Target, the isopropylmalate/citramalate isomerase small subunit from Methanocaldococcus jannaschii: MRSIIKGRVWKFGNNVDTDAILPARYLVYTKPEELAQFVMTGADPDFPKKVKPGDIIVGGKNFGCGSSREHAPLGLKGAGISCVIAESFARIFYRNAINVGLPLIECKGISEKVNEGDELEVNLETGEIKNLTTGEVLKGQKLPEFMMEILEAGGLMPYLKKKMAESQ

Starting nanobody (VHH): QVQLVESGGGMVQPGGSLRLSCAASGFTFSTIRMSWVRRAPGKGPEWVSDIDPLGSLTYYADSVKGRFTISRDNAKNTLYLQMNSLKPEDTALYYCVKLELDGSGFYLSWGQGTQVTVSS

The site is mostly helical and has two parts. On the more polar side, target Arg69, Glu70 and His71, with Thr30 and Leu74, meet the binder's CDR1 and CDR2 loops, and binder Arg33 forms a salt bridge with target Glu70. On the other side, a hydrophobic surface of target Phe146, Leu156, Met157, Leu160 and Met164, bordered by Arg95, meets CDR3 and neighbouring CDR2 and framework residues. Numbering runs sequentially along each chain and follows no antibody scheme.

All structures and binding effects here are computed rather than measured. Each mutant is built on, and compared with, the best design so far, called the incumbent.

## Mutant 1: Gly103Asp

Gly103Asp, in CDR3, is expected to enhance affinity slightly. The glycine grazes target Pro144, Phe146 and Met147, while the aspartate grazes only Phe146. Nearby, binder Leu101 gains contact with target Met147, so the benefit may come from a small adjustment of the loop. This mutant becomes the incumbent.

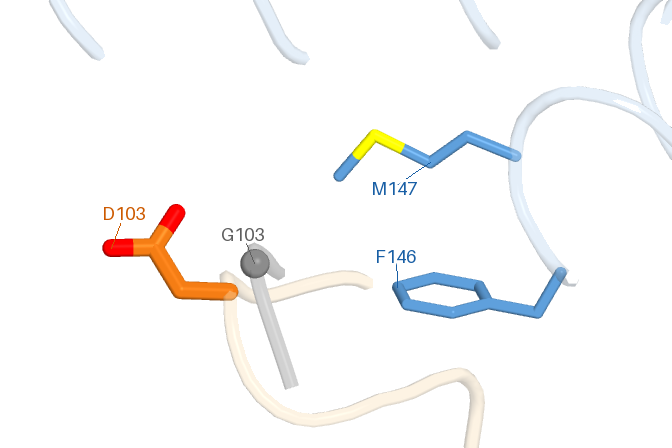
Gly103Asp near target Phe146 and Met147, with the old side chain in gray, the new one in orange and target residues in blue. Throughout, dashed lines are the polar contacts of just the one model drawn; only those that persist from model to model count as bonds in the text.

## Mutant 2: Leu57Phe

The CDR2 swap Leu57Phe underperforms in silico and is dropped. Both side chains lie against target Thr30, Glu70, His71 and Leu74, so the larger ring finds no new partner. Elsewhere, binder Asp52 comes close to the like-charged target Glu70, and binder Leu99 loses target Leu156. These shifts may contribute, though other contacts are gained.

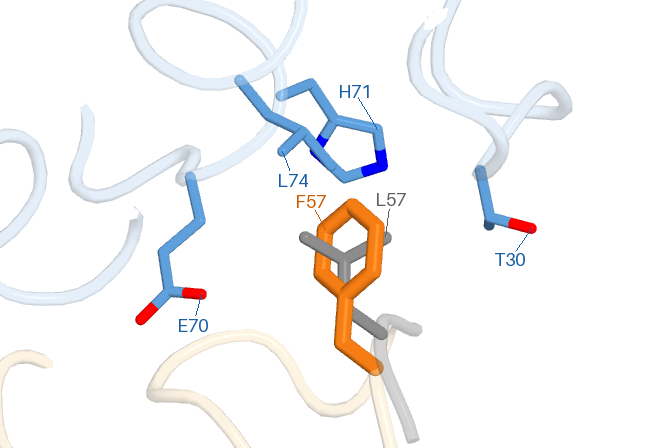
Leu57Phe among target Thr30, Glu70, His71 and Leu74.

## Mutant 3: Tyr59Leu

Tyr59Leu, also in CDR2, leaves predicted affinity essentially unchanged. Either residue rests on target Met157, which suggests that this contact needs hydrophobic surface more than a ring or hydroxyl. The incumbent keeps Tyr59.

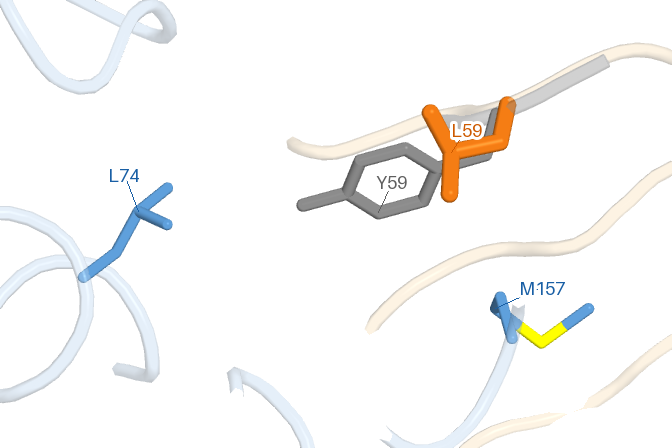
Tyr59Leu beside target Leu74 and Met157.

## Mutant 4: Leu54His/Leu57Phe/Phe106Val

Leu54His/Leu57Phe/Phe106Val outperforms the incumbent in silico by a wide margin. In CDR2, His54 keeps the leucine's contact with target Arg69 and adds a hydrogen bond to target Ser68, while Phe57 keeps the partners of Leu57. In CDR3, Val106 holds on to target Phe146 and Leu156 but gives up Tyr159 and Leu160. Binder Asp52 and Pro53 also stop pressing against target Glu70.

No swap can be credited individually. Since Leu57Phe alone was unfavorable, the gain probably arises from the other two or from the combination. All three are carried forward.

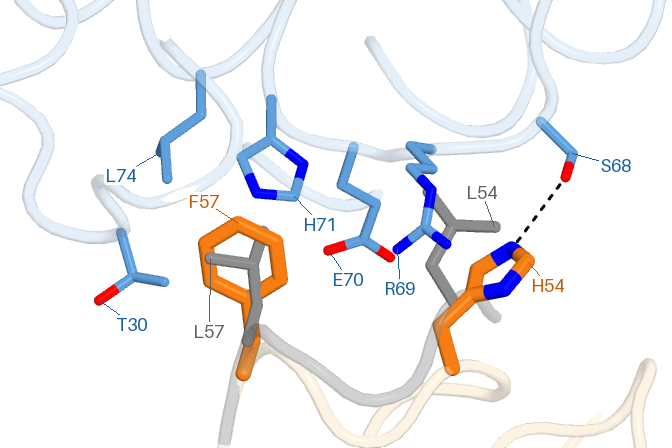
Leu54His and Leu57Phe with target Thr30, Ser68, Arg69, Glu70, His71 and Leu74.

## Mutant 5: Val106Met

Val106Met is expected to reduce affinity sharply. The valine sits against target Phe146 and Leu156, whereas methionine trades both for Tyr159, and binder Trp110 loses target Met164. A compact, branched side chain appears to fit this hydrophobic spot better than a long, flexible one. Val106 stays.

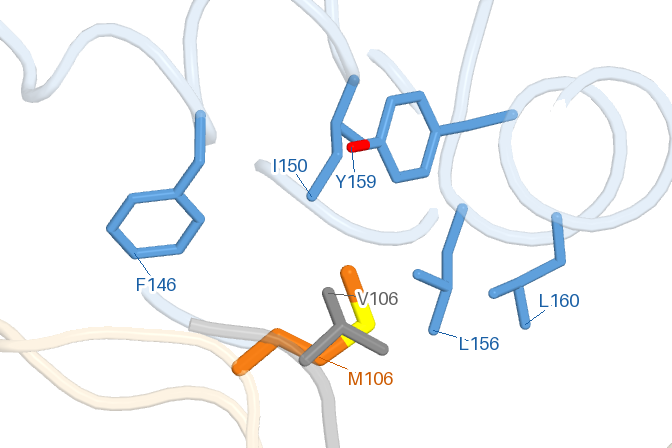
Val106Met with target Phe146, Ile150, Leu156, Tyr159 and Leu160.

## Mutant 6: His54Asp

With His54Asp, the design underperforms heavily in silico and is set aside. Aspartate gains a salt bridge to target Arg69 but loses the histidine's hydrogen bond to target Ser68. Binder Asp52 also ends up near target Glu70, so the cost of adding an acid to this neighbourhood may outweigh the new ion pair.

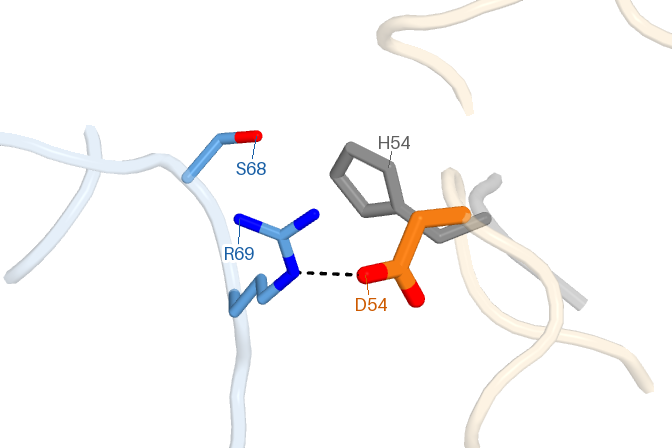
His54Asp next to target Ser68 and Arg69.

## Mutant 7: His54Glu

His54Glu is also expected to reduce affinity greatly. Glutamate preserves both the hydrogen bond to target Ser68 and the contact with Arg69, so those alone cannot explain histidine's advantage. Binder Asp52 again lies near target Glu70, and the binder framework loses contacts with target Met164 and Gln168. Negative charge is a plausible liability shared by both acids, and His54 remains.

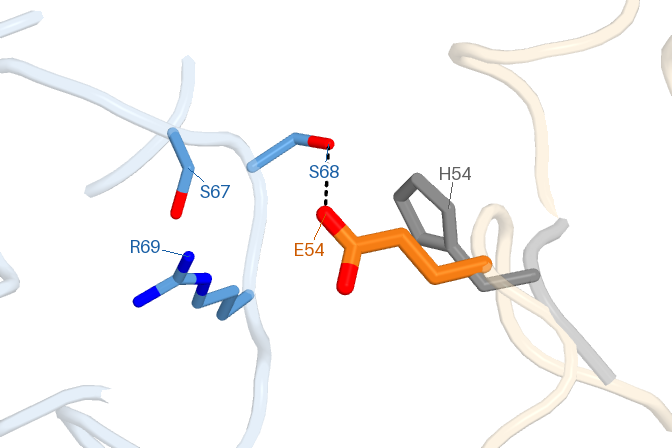
His54Glu next to target Ser67, Ser68 and Arg69.

## Mutant 8: His54Asn/Leu99Val/Ser104Glu

His54Asn/Leu99Val/Ser104Glu slightly underperforms in silico and is not kept. Binder Asn54 lacks the hydrogen bond to target Ser68 and only brushes Arg69. In CDR3, Val99 draws back from target Leu160, and position 104 stays marginal to target Phe146. The effects cannot be separated, but the mild loss fits a neutral residue at binder position 54 being tolerated better than an acid.

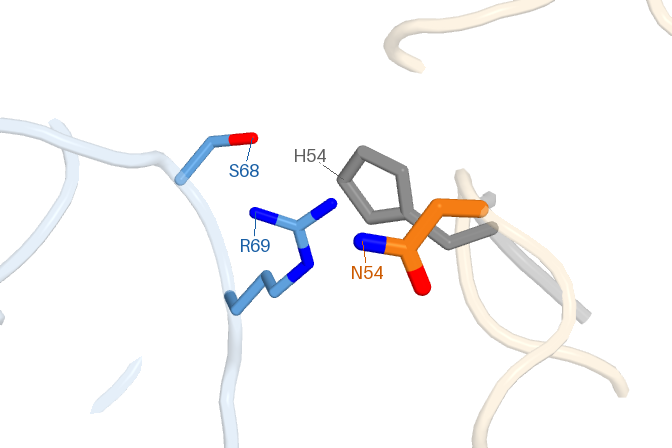
His54Asn with target Ser68 and Arg69.

## Mutant 9: Gly105Trp

The CDR3 swap Gly105Trp is expected to reduce affinity severely. Glycine makes only glancing contact with target Phe146, and the mutant cannot be placed reliably on the target, leaving no new contacts to interpret. The loop may need glycine's flexibility or small size. The incumbent stands.

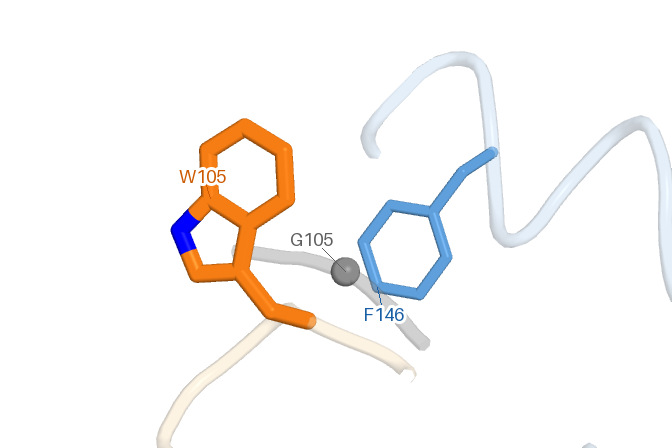
Gly105Trp and target Phe146.

## Mutant 10: Ser56Asp/Phe57Val/Leu99Val

Ser56Asp/Phe57Val/Leu99Val underperforms in silico and is discarded. In CDR2, Asp56 turns the serine's faint contacts into a salt bridge with target Arg69 and packing against His71. Binder Val57, however, retains only target Leu74, losing Thr30, Glu70 and His71, and binder Val99 again loosens from target Leu160. The reduced coverage at position 57 is a likely cost, although it is not isolated here.

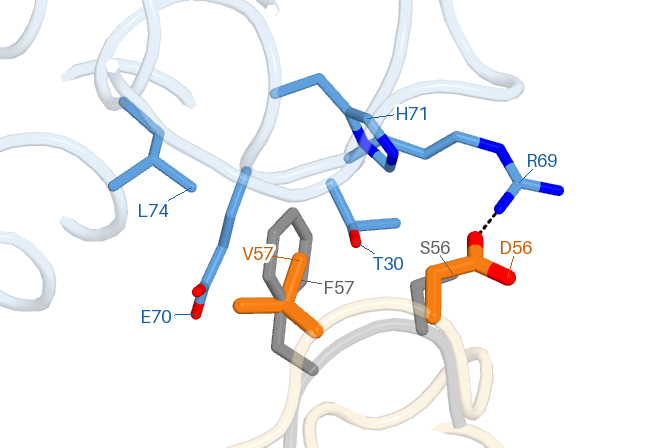
Ser56Asp and Phe57Val with target Thr30, Arg69, Glu70, His71 and Leu74.

## Mutant 11: Asp52His

Asp52His, in CDR2, underperforms by a large margin in silico. The incumbent's aspartate hardly reaches target Glu70, whereas histidine lies against it and forms a hydrogen bond. Replacing an acid near another acid looks attractive, and although binder Tyr59 loses target Met157, the contacts do not explain so large a drop. Asp52 is retained.

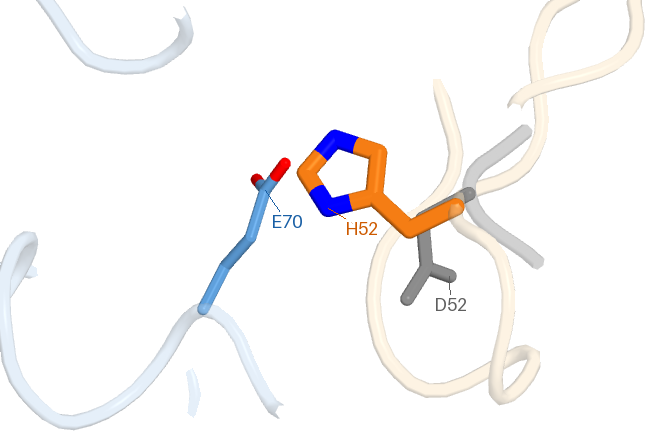
Asp52His facing target Glu70.

## Mutant 12: Arg33Ile/Leu101Trp/Gly105Tyr

Arg33Ile/Leu101Trp/Gly105Tyr is expected to reduce affinity drastically and is rejected. No dependable bound structure emerges. Isoleucine cannot reproduce the CDR1 salt bridge to target Glu70, and CDR3 must accommodate large rings where Leu101 met target Arg95 and Gly105 skimmed target Phe146. Any of these changes could be responsible.

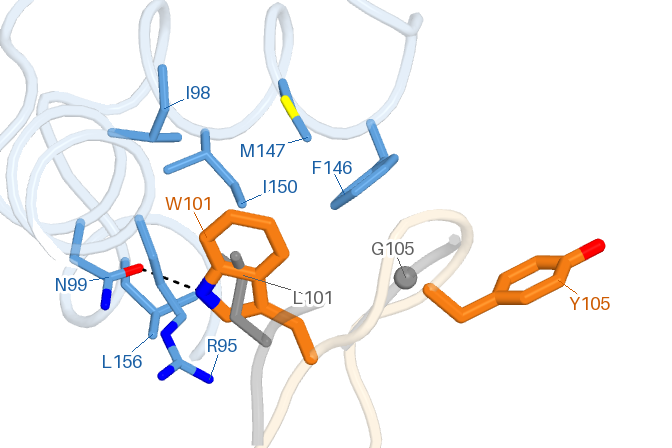
Leu101Trp and Gly105Tyr with target residues including Arg95, Ile98, Phe146 and Met147.

## Mutant 13: Leu101Glu

Leu101Glu strongly underperforms in silico. Glutamate keeps the leucine's contact with target Arg95, forms a salt bridge to it and hydrogen-bonds to target Asn99, while binder Val106 loses target Phe146. Stripping water from a carboxylate beside a hydrophobic surface may cost more than these polar bonds repay. The incumbent keeps Leu101.

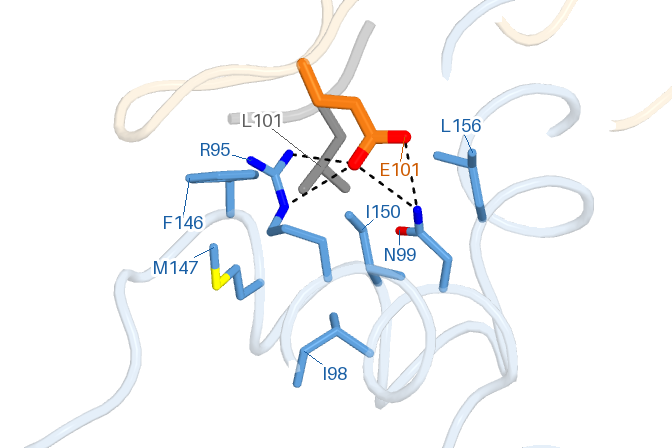
Leu101Glu with target residues including Arg95, Ile98, Asn99 and Phe146.

## Mutant 14: Leu99Val

On its own, Leu99Val is expected to enhance affinity slightly. Leucine rests against target Leu160, while the shorter valine only skims Leu156 and Leu160, so the contacts do not account for the gain. The result suggests that the accompanying swaps caused the losses in mutants 8 and 10. Val99 joins the incumbent.

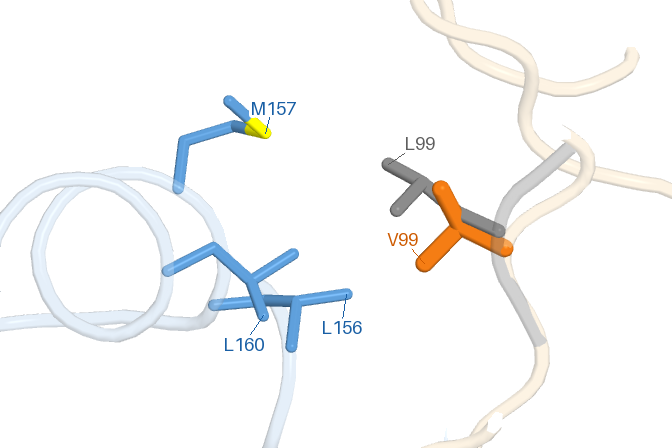
Leu99Val near target Leu156, Met157 and Leu160.

## Mutant 15: His54Asn/Ser56Asp/Asp103Pro

His54Asn/Ser56Asp/Asp103Pro underperforms in silico and is not adopted. Binder Asn54 still meets target Arg69 but loses the hydrogen bond to Ser68. Binder Asp56 again pairs with target Arg69 and lies against His71. Proline removes a salt bridge that binder Asp103 makes with target Arg91 in the incumbent, and it may also constrain CDR3. Together, these losses seem to outweigh the new contacts.

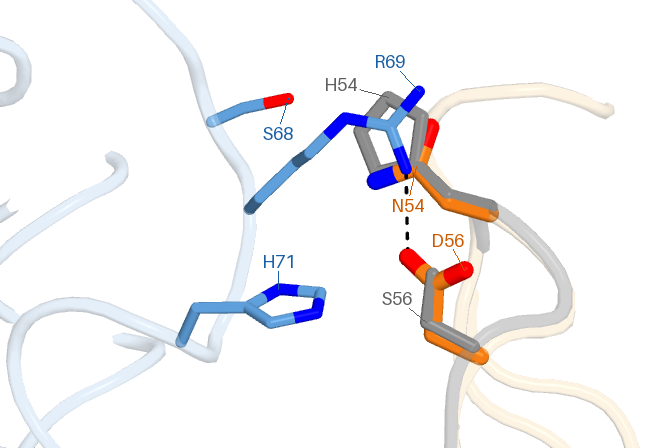
His54Asn and Ser56Asp with target Ser68, Arg69 and His71.

## What this target wants

The best design of the series is mutant 14, which carries Leu54His/Leu57Phe/Leu99Val/Gly103Asp/Phe106Val. It far outperforms the start in silico, and its interface is modelled with confidence.

Its sequence: QVQLVESGGGMVQPGGSLRLSCAASGFTFSTIRMSWVRRAPGKGPEWVSDIDPHGSFTYYADSVKGRFTISRDNAKNTLYLQMNSLKPEDTALYYCVKVELDDSGVYLSWGQGTQVTVSS

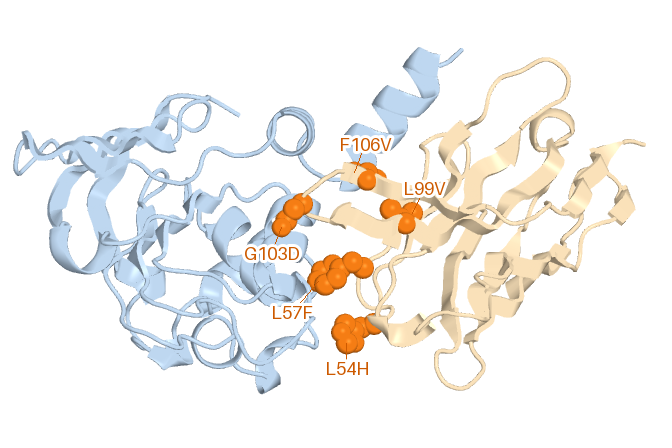
The final complex, with the target in pale blue, the binder in pale orange and side chains that differ from the start as orange spheres.

On the polar side, the predictions favor a binder with histidine at 54, reaching target Ser68 and Arg69, and a sizeable hydrophobic residue at 57, covering target Thr30, Glu70, His71 and Leu74. Phenylalanine there is supported only alongside His54 and Val106. The best design also keeps binder Arg33 paired with target Glu70, and binder Asp52 is preferred to histidine despite its charge.

On the hydrophobic side, they favor a compact valine at binder position 106 against target Phe146 and Leu156, and leucine at 101 against target Arg95 and Phe146. Binder Val99 and Asp103 bring small predicted gains, and either tyrosine or leucine at 59 serves for target Met157. Binder Pro45, Trp47, Asp50 and Trp110, none of them varied, complete the contact with target Met157, Leu160, Met164 and Gln168.

In the binder, the predictions argue against acids at 54 or 101, methionine at 106 and bulky replacements for Gly105. An extra salt bridge or hydrogen bond is not enough reason to keep a swap, since several mutants gain one and still lose predicted affinity.